A lone tryptophan in a loop marks one edge of the site studied on a bacterial hydrogenase maturation protease. The rest of the site, largely helical, mixes hydrophobic side chains with glutamates.

Target sequence: MKTLVLGLGNDILADDAVGILAARALKERLGGVADVQETSWHGVALLELFIGYERAILLDAVMTGKHAPGTVIEINPDDLAPIQGASPHFTGLPEMIAMAKELELEFPENFRIFAVEVADPHTIGGEMTPAVRDAIPALCDRVCAALGEPPAKS

Starting design, a 93-residue minibinder: SKAPSVKMATLLMKKVLATPSIKDTHLESFLRFFMSVKNQHPEVFKQFIKQLKAEVKDPKQKAAADAFEDFMKKHTTNEKIPELAALIKRILN

Predicted structure:
């Protein structure tokens, strides 16, 4: 199954790096299983990255205020509209999905989103919140479980 | 950042030209994307136009592709994208 794992974020903005760092950590674990990429793109530009994949997993930071920082959450793509303000990287994502369907593009039917609740996605040059950084292994394990891959080796 | 694929840009525009029922706001979003490609990656955009014109055979789609190319040669901003979208829709319908 042709699979994309895509880390969204900006690695100079404190906790907004979490999806990027998780993608980097997964690159070795998923060699041969998935194409692992990272981007700060949003909107229509993301369509190019998804086309031709059968399965995709998005990794992102969210600031919903509903969970402790470092909590790993799965977001249903059908529920993105109510939470678009929780991440700048979700802006235009529902429109992108609708455009892919409208054009009958080879867009992944298996499309999943895993996010980490963050405390500070804004500080330029800031260090990642310890709870958020400590969540990266759990985020990676959730991704591997979603792909039917074994947990990290001891 | 990374240059877009000529193959993917061509596929996207072919799908747009083949979908005259495309929502106006979605068409405008695609046209803004292609303007960004032209401005940031002009050699990729040149190859994309060449490949697009070679692959599109339908007379209406060819005319829309020509209008798109002519517009992109004359403009460097998104200000007139709604007018281009309207023109493309008129040609295709």
């Amino acid at each position: 199954m042709k699979t994309l794992v895509l880390g969204l974020g900006n690695d100079i903005l404190a906790d907004d790096a979490v999806g990027i760092l998780a993608a980097r950590a997964l690159k070795e674990r998923l060699g041969g299983v998935a194409d692992v990429q990272e981007t700060s793109w949003h909107g229509v530009a993301l369509l190019e990255l998804f086309i031709g994949y059968e399965r995709a997993i998005l990794l992102d930071a969210v600031m919903t205020g509903k969970h402790a920082p470092g909590t790993v959450i799965e977001i249903n793509p059908d529920d993105l509209a109510p939470i678009q303000g929780a991440s700048p990287h979700f802006t235009g994502l529902p429109e992108m999905i609708a455009m892919a369907k409208e054009l009958e593009l080879e867009f992944p039917e298996n499309f999943r989103i895993f996010a980490v609740e963050v405390a500070d996605p804004h500080t330029i040059g800031g260090e990642m919140t310890p709870a958020v950084r400590d969540a990266i292994p759990a985020l990676c394990d959730r991704v591997c479980a979603a792909l039917g891959e074994p947990p990290a080796k001891s | 950042s990374k240059a877009p694929s000529v193959k993917m840009a061509t596929l996207l525009m072919k799908k747009v030209l083949a979908t005259p029922s495309i929502k106006d706001t979605h068409l405008e979003s695609f046209l803004r994307f292609f303007m960004s490609v032209k401005n940031q990656h002009p050699e990729v955009f040149k190859q994309f136009i060449k490949q697009l014109k070679a692959e599109v055979k339908d007379p209406k789609q060819k005319a829309a592709a020509d209008a798109f190319e002519d517009f992109m040669k004359k403009h460097t901003t998104n200000e007139k994208i709604p007018e281009l979208a309207a023109l493309i829709k008129r040609i295709l319908n």

All structures and binding effects described here were computed rather than measured, and however plausible, they remain predictions.

In the starting model, the binder's N-terminal loop lay against target Trp41 and Glu48, and its first helix reached from target Glu48 and Ile51 to Leu103 and Leu105. The following loop met target Glu102 and Leu103, while the second helix crossed the target helices bearing Val44 and Met99. Each trial edited the current lead, the best design up to that point.

## Trial 1: Met8Phe

Binder Met8, in the first helix, rested against target Glu48 and Ile51. Replacing it with phenylalanine improved predicted binding. The ring kept the contact with Glu48 and exchanged Ile51 for target Leu47, suggesting that a broad aromatic side chain covered this hydrophobic spot better than a flexible methionine. The variant became the current lead.

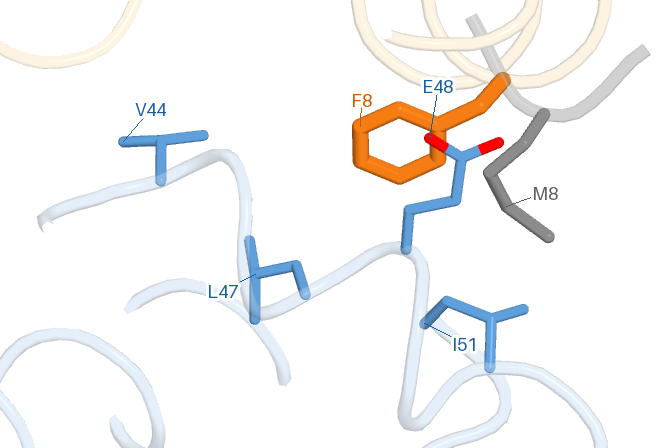
Met8Phe is shown with the old side chain in gray, the new one in orange, and target Val44, Leu47, Glu48 and Ile51 in blue. Only one of the repeated predictions is pictured each time, with dashes for its possible hydrogen bonds; a bond that most other predictions lack is treated as absent in the text.

## Trial 2: Ser29Met + Phe30Ala

In the binder's second helix, Ser29 only grazed target Val44 and Met99, whereas Phe30 lay against target Val44, Met99 and Leu103. The paired edit was favored by the calculation and carried forward alongside Phe8.

Met29 spread across target Val44, Glu95, Met96 and Met99, while Ala30 just brushed Met99. Binder Leu11 gained contact with target Leu105, and binder Ile22 replaced Val16 against target Leu103. Moving bulk from position 30 to 29 may have seated the helix better, although neither edit was tested alone.

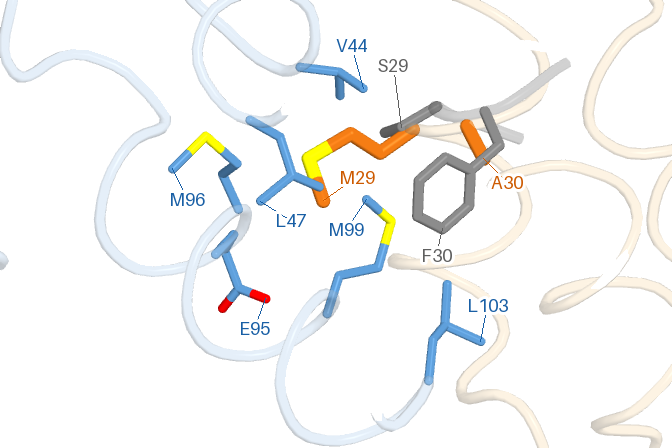
Ser29Met + Phe30Ala is shown with target Val44, Leu47, Glu95, Met96, Met99 and Leu103.

## Trial 3: Phe8Asn

Binder Phe8, which covered target Leu47 and Glu48, was changed to asparagine. Predicted binding was greatly reduced, and phenylalanine stayed. Asn8 hydrogen-bonded to the backbone of target Glu48 and touched Ile51, but no longer packed against Leu47. Other losses included the side-chain hydrogen bond from binder Ser5 to Glu48 and the contact of binder Met29 with target Met96. The new polar bond apparently could not repay the lost hydrophobic burial.

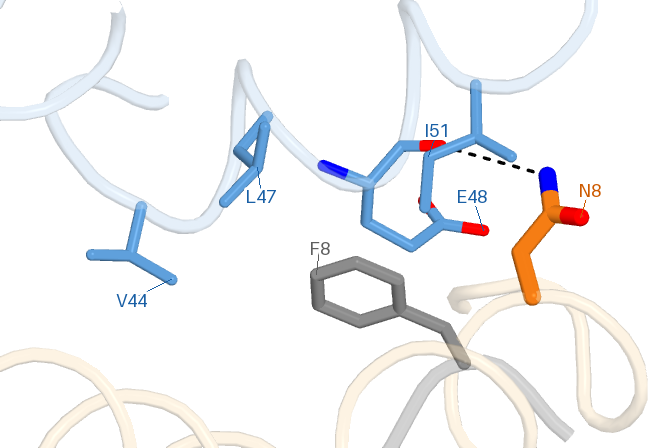
Phe8Asn is shown with target Val44, Leu47, Glu48 and Ile51.

## Trial 4: Lys15Arg + Ser21Gln

Binder Lys15, in the first helix, leaned on target Leu105, and binder Ser21, in the following loop, skimmed target Glu102. The two edits left predicted binding essentially unchanged and were not kept. Arg15 added a salt bridge to target Glu104 and a hydrogen bond to the backbone of Leu103, while Gln21 remained marginal. Competition from water may have made the added polar contacts worth little.

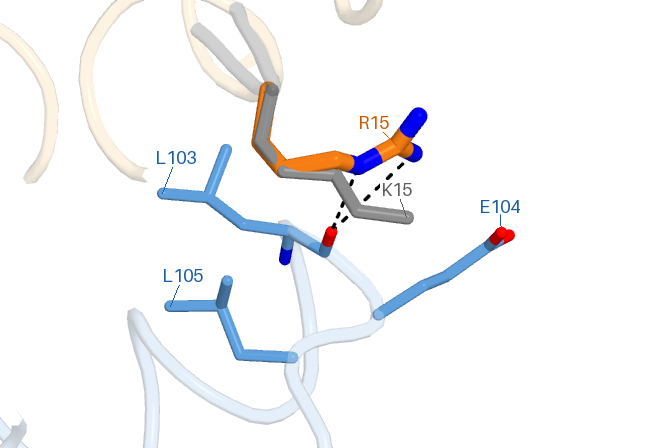
Lys15Arg is shown with target Leu103, Glu104 and Leu105.

## Trial 5: Phe8Val

Valine replaced the binder's Phe8 ring, which lay on target Leu47 and Glu48. The calculation disfavored the edit, so the current lead stood. Val8 reached only Glu48, and although binder Leu12 picked up Leu47, binder Met29 lost target Met96. Hydrophobic character alone seemed insufficient in so short a side chain.

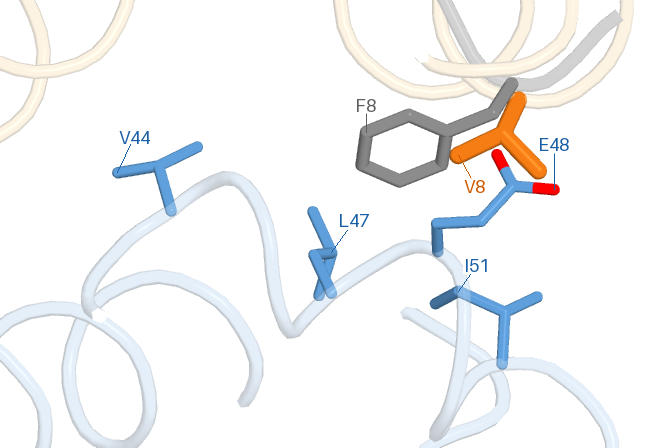
Phe8Val is shown beside target Val44, Leu47, Glu48 and Ile51.

## Trial 6: Thr19Asn + Gln40Glu

Binder loop residue Thr19 touched target Leu103, while Gln40, in the binder's second helix, had no persistent target contact. With both edited, predicted binding was about the same, and the pair was set aside. Asn19 retained Leu103 and added a hydrogen bond to the backbone of target Glu102, perhaps merely replacing one to water. Glu40 stayed off the interface.

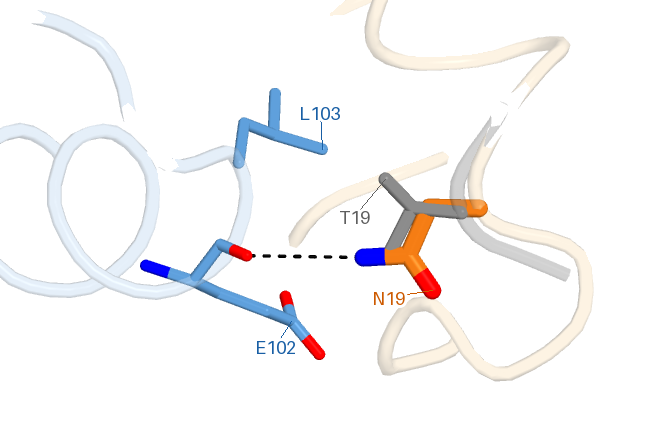
Thr19Asn is shown with target Glu102 and Leu103.

## Trial 7: Thr10Val

Thr10, in the binder's first helix, made no lasting contact with the target. Exchanging it for valine left predicted binding unchanged, and threonine was retained. Valine did not engage the target either, which probably explains the indifference to losing the hydroxyl group.

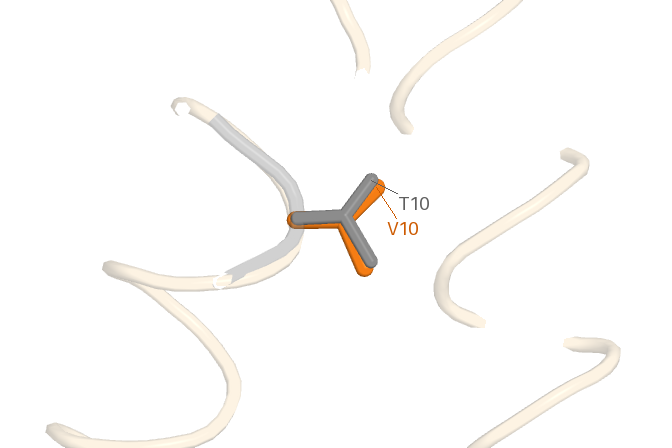
Thr10Val is shown with no target residue close enough to draw.

## Trial 8: Ala9Leu + Ala65Val

Binder Ala9 and Ala65, in the first and fourth helices, both lacked a stable target partner. Enlarging them was neither favored nor disfavored, and the alanines stayed. Binder Val16 regained target Leu103, but neither new side chain found a partner, so the added bulk presumably buried little target surface.

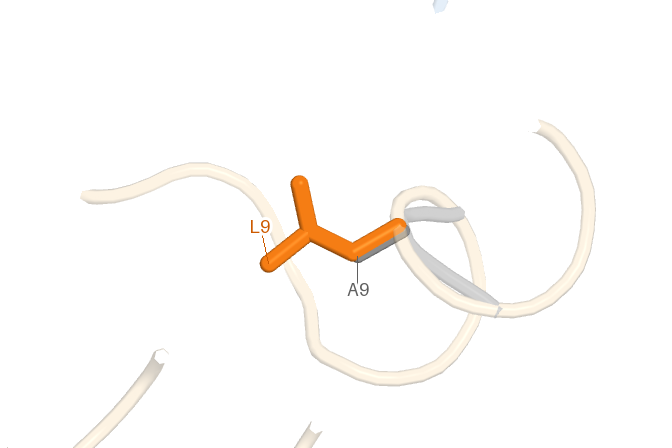
Ala9Leu is shown without target residues, none being near enough.

## Trial 9: Ala3Val

Ala3, in the binder's N-terminal loop, made glancing contact with target Trp41. Predicted binding with valine there was effectively unchanged, and the edit was dropped. Val3 only brushed target Trp41 and Glu48, apparently too lightly to matter.

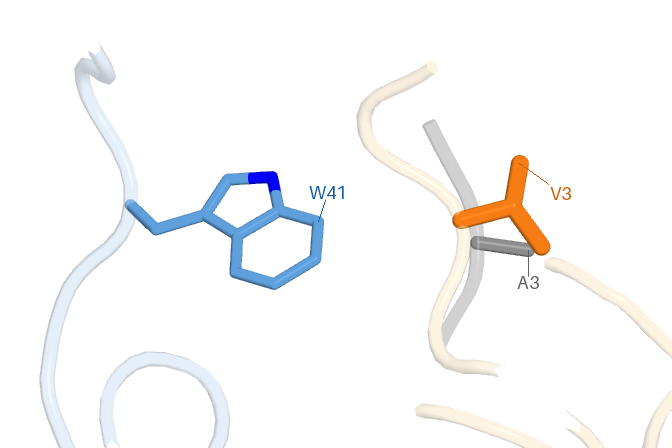
Ala3Val is shown with target Trp41.

## Trial 10: Lys2Glu

This edit reversed the charge of binder Lys2, a loop residue lying against target Trp41. The calculation showed no clear preference, and lysine remained. Glu2 lay against the same ring, suggesting that the contact relied on atoms common to both residues more than on charge.

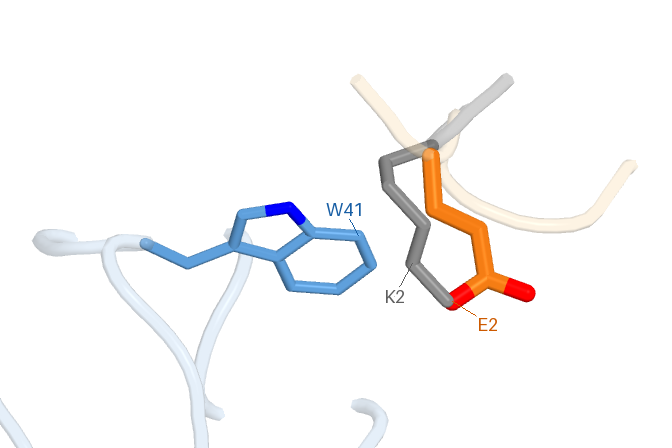
Lys2Glu is shown beside target Trp41.

## Trial 11: Phe33Ile

Binder Phe33, in the second helix, covered target Val44 and Ala45. Isoleucine left predicted binding about the same and was not adopted. Ile33 held only Val44, which binder Pro4 and Phe8 now also touched as Met29 withdrew from it. Binder Lys2 reached Ala45, and this redistribution may have offset the smaller side chain.

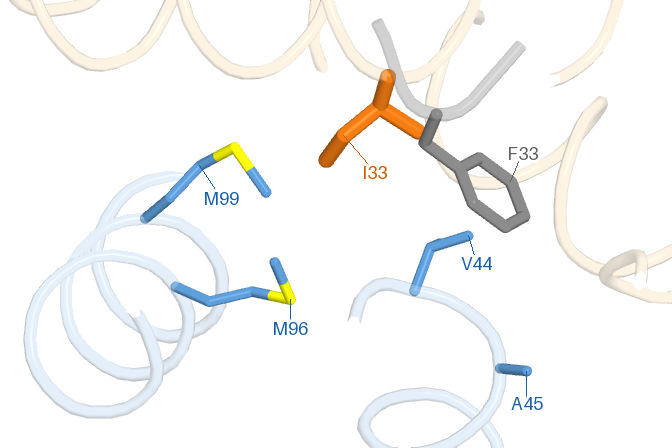
Phe33Ile is shown with target Val44, Ala45, Met96 and Met99.

## Trial 12: Ile22Tyr

Ile22, in the loop between the binder's first two helices, nestled against target Glu102 and Leu103. Tyrosine was strongly disfavored by the calculation and was discarded. Tyr22 kept both partners and added target Met99, but binder His26 lost its hydrogen bond to target Glu95, and binder Met29 lost target Met96. The larger ring may have crowded the second helix out of its preferred position.

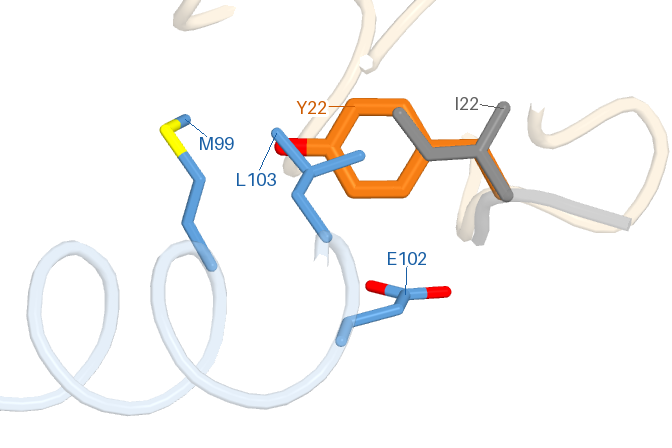
Ile22Tyr is shown with target Met99, Glu102 and Leu103.

## Trial 13: Phe33Tyr

A hydroxyl group was added to binder Phe33, the ring over target Val44 and Ala45. Predicted binding was unchanged, as was the current lead. Tyr33 made the same contacts, consistent with a hydroxyl that was accommodated but had no target partner.

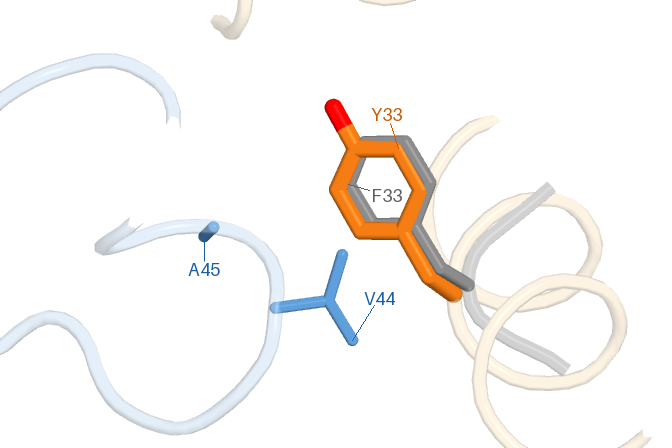
Phe33Tyr is shown with target Val44 and Ala45.

## Trial 14: Lys23Arg + Phe33Trp

Binder loop residue Lys23 lay against target Glu102 and hydrogen-bonded to it through its own backbone, while binder Phe33 contacted target Val44 and Ala45. Together the edits made no appreciable difference to predicted binding, and neither was kept. Arg23 preserved the lysine's interactions, Trp33 touched only Val44, and binder His26 lost its bond to target Glu95. Both replacements probably conserved enough of the original chemistry, though opposing effects could have cancelled.

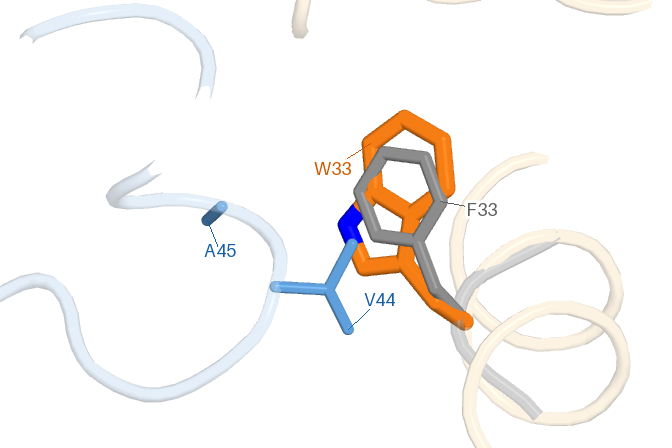
Phe33Trp is shown beside target Val44 and Ala45.

## Trial 15: Leu12Trp + Lys23Leu

Leu12, in the binder's first helix, lightly touched target Val44, Met99, Leu103 and Leu105, and binder Lys23 held target Glu102. The combined edit sharply reduced predicted binding and was rejected.

Trp12 pressed against all of the leucine's neighbors as well as target Leu47 and Met96, but Leu23 lost steady contact with the target. Binder Ser21 now bonded to Glu102, while binder Phe8 lost Leu47 and binder His26 lost target Glu95 and Ala98. The tryptophan may have overfilled the interface, or the leucine may have unsettled the loop; the trial could not separate the two.

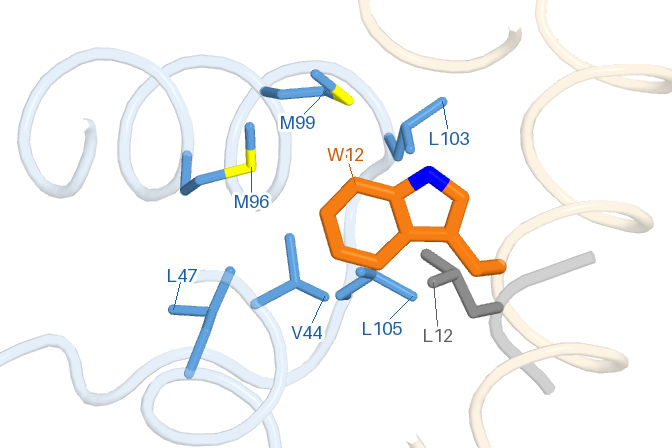
Leu12Trp is shown with target Val44, Leu47, Met96, Met99, Leu103 and Leu105.

## Trial 16: Phe8Ile

Binder Phe8, in contact with target Leu47 and Glu48, was exchanged for isoleucine. Predicted binding was reduced, and the ring was retained. Ile8 touched target Glu48 and Ile51, leaving Leu47 to binder Leu12, and binder Met29 again lost target Met96. Of the residues tried at position 8, only phenylalanine packed against Leu47, a likely source of its advantage.

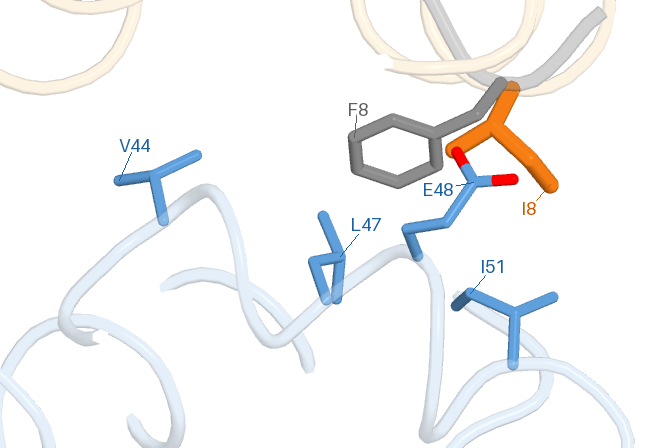
Phe8Ile is shown with target Val44, Leu47, Glu48 and Ile51.

## Trial 17: Leu11Gly + His26Arg

Binder Leu11, in the first helix, rested on target Leu105. Binder His26, in the second, hydrogen-bonded to target Glu95 and Glu102 while lying over Ala98 and Met99. The pair of edits was disfavored by the calculation and not carried forward.

Arg26 formed salt bridges with both glutamates and kept the packing, but Gly11 made no stable contact, and binder Met29 lost target Met96. Glycine may have cost both burial and helix stability, although a poorer fit of arginine could not be excluded.

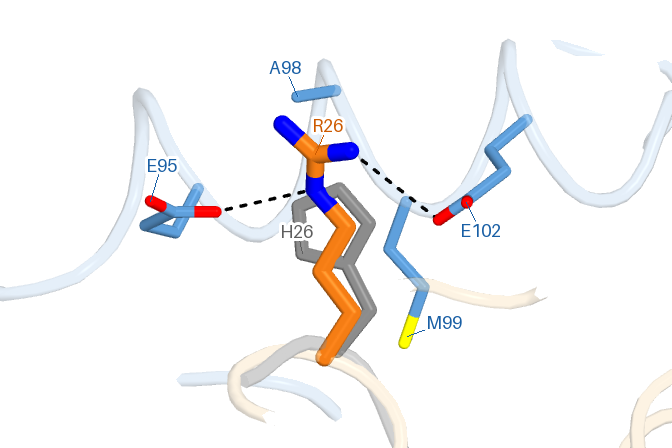
His26Arg is shown with target Glu95, Ala98, Met99 and Glu102.

## Trial 18: Ala3Gly

The methyl group was removed from binder Ala3, which skimmed target Trp41. This left predicted binding unchanged, and alanine stayed. Gly3 still grazed Trp41, and although binder His26 lost its bond to target Glu95, the side chain at position 3 again appeared to contribute little.

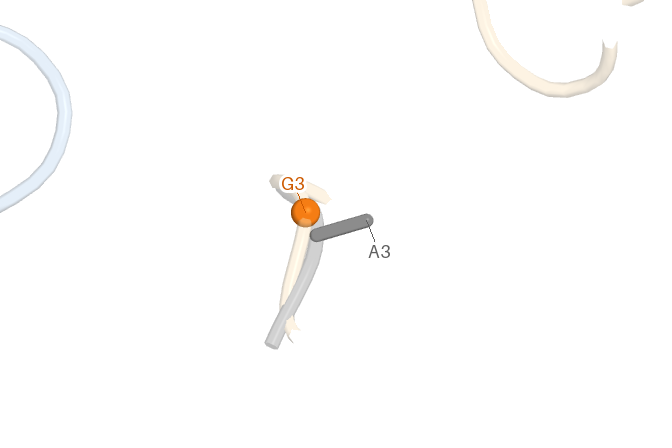
Ala3Gly is shown with no target residue near enough to include.

## The best design and what the predictions favor

The best design was the Trial 2 variant, carrying Met8Phe + Ser29Met + Phe30Ala. Its predicted binding was greatly improved over the start, and its interface was modelled with confidence.

Final sequence: SKAPSVKFATLLMKKVLATPSIKDTHLEMALRFFMSVKNQHPEVFKQFIKQLKAEVKDPKQKAAADAFEDFMKKHTTNEKIPELAALIKRILN

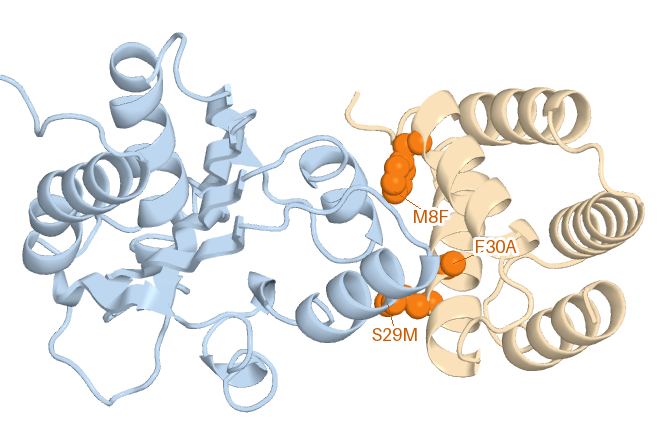
The whole final complex is shown with the target in pale blue, the binder in pale orange, and side chains that differ from the start as orange spheres.

The predictions favor well-fitted hydrophobic packing. Binder position 8 prefers phenylalanine, which reaches target Leu47, to methionine, branched aliphatic residues and especially asparagine. Methionine at 29, paired with alanine at 30, spans target Val44, Glu95, Met96 and Met99. At 22, a compact isoleucine suits target Glu102 and Leu103 far better than tyrosine.

Around this core, the favored design keeps binder Leu11 on target Leu105, the backbone of binder Lys23 bonded to target Glu102, and binder His26 between target Glu95 and Glu102, though their separate contributions were not isolated. Position 33 accepts varied hydrophobic or aromatic side chains against target Val44. The edits tried near target Trp41 or off the interface made little difference.

The calculations argue against shrinking position 8 or placing a bulky ring at 22, and against the pairs Leu12Trp + Lys23Leu and Leu11Gly + His26Arg. Extra hydrogen bonds and salt bridges brought no predicted gain in the variants that made them, so a new contact is best weighed against whatever it displaces.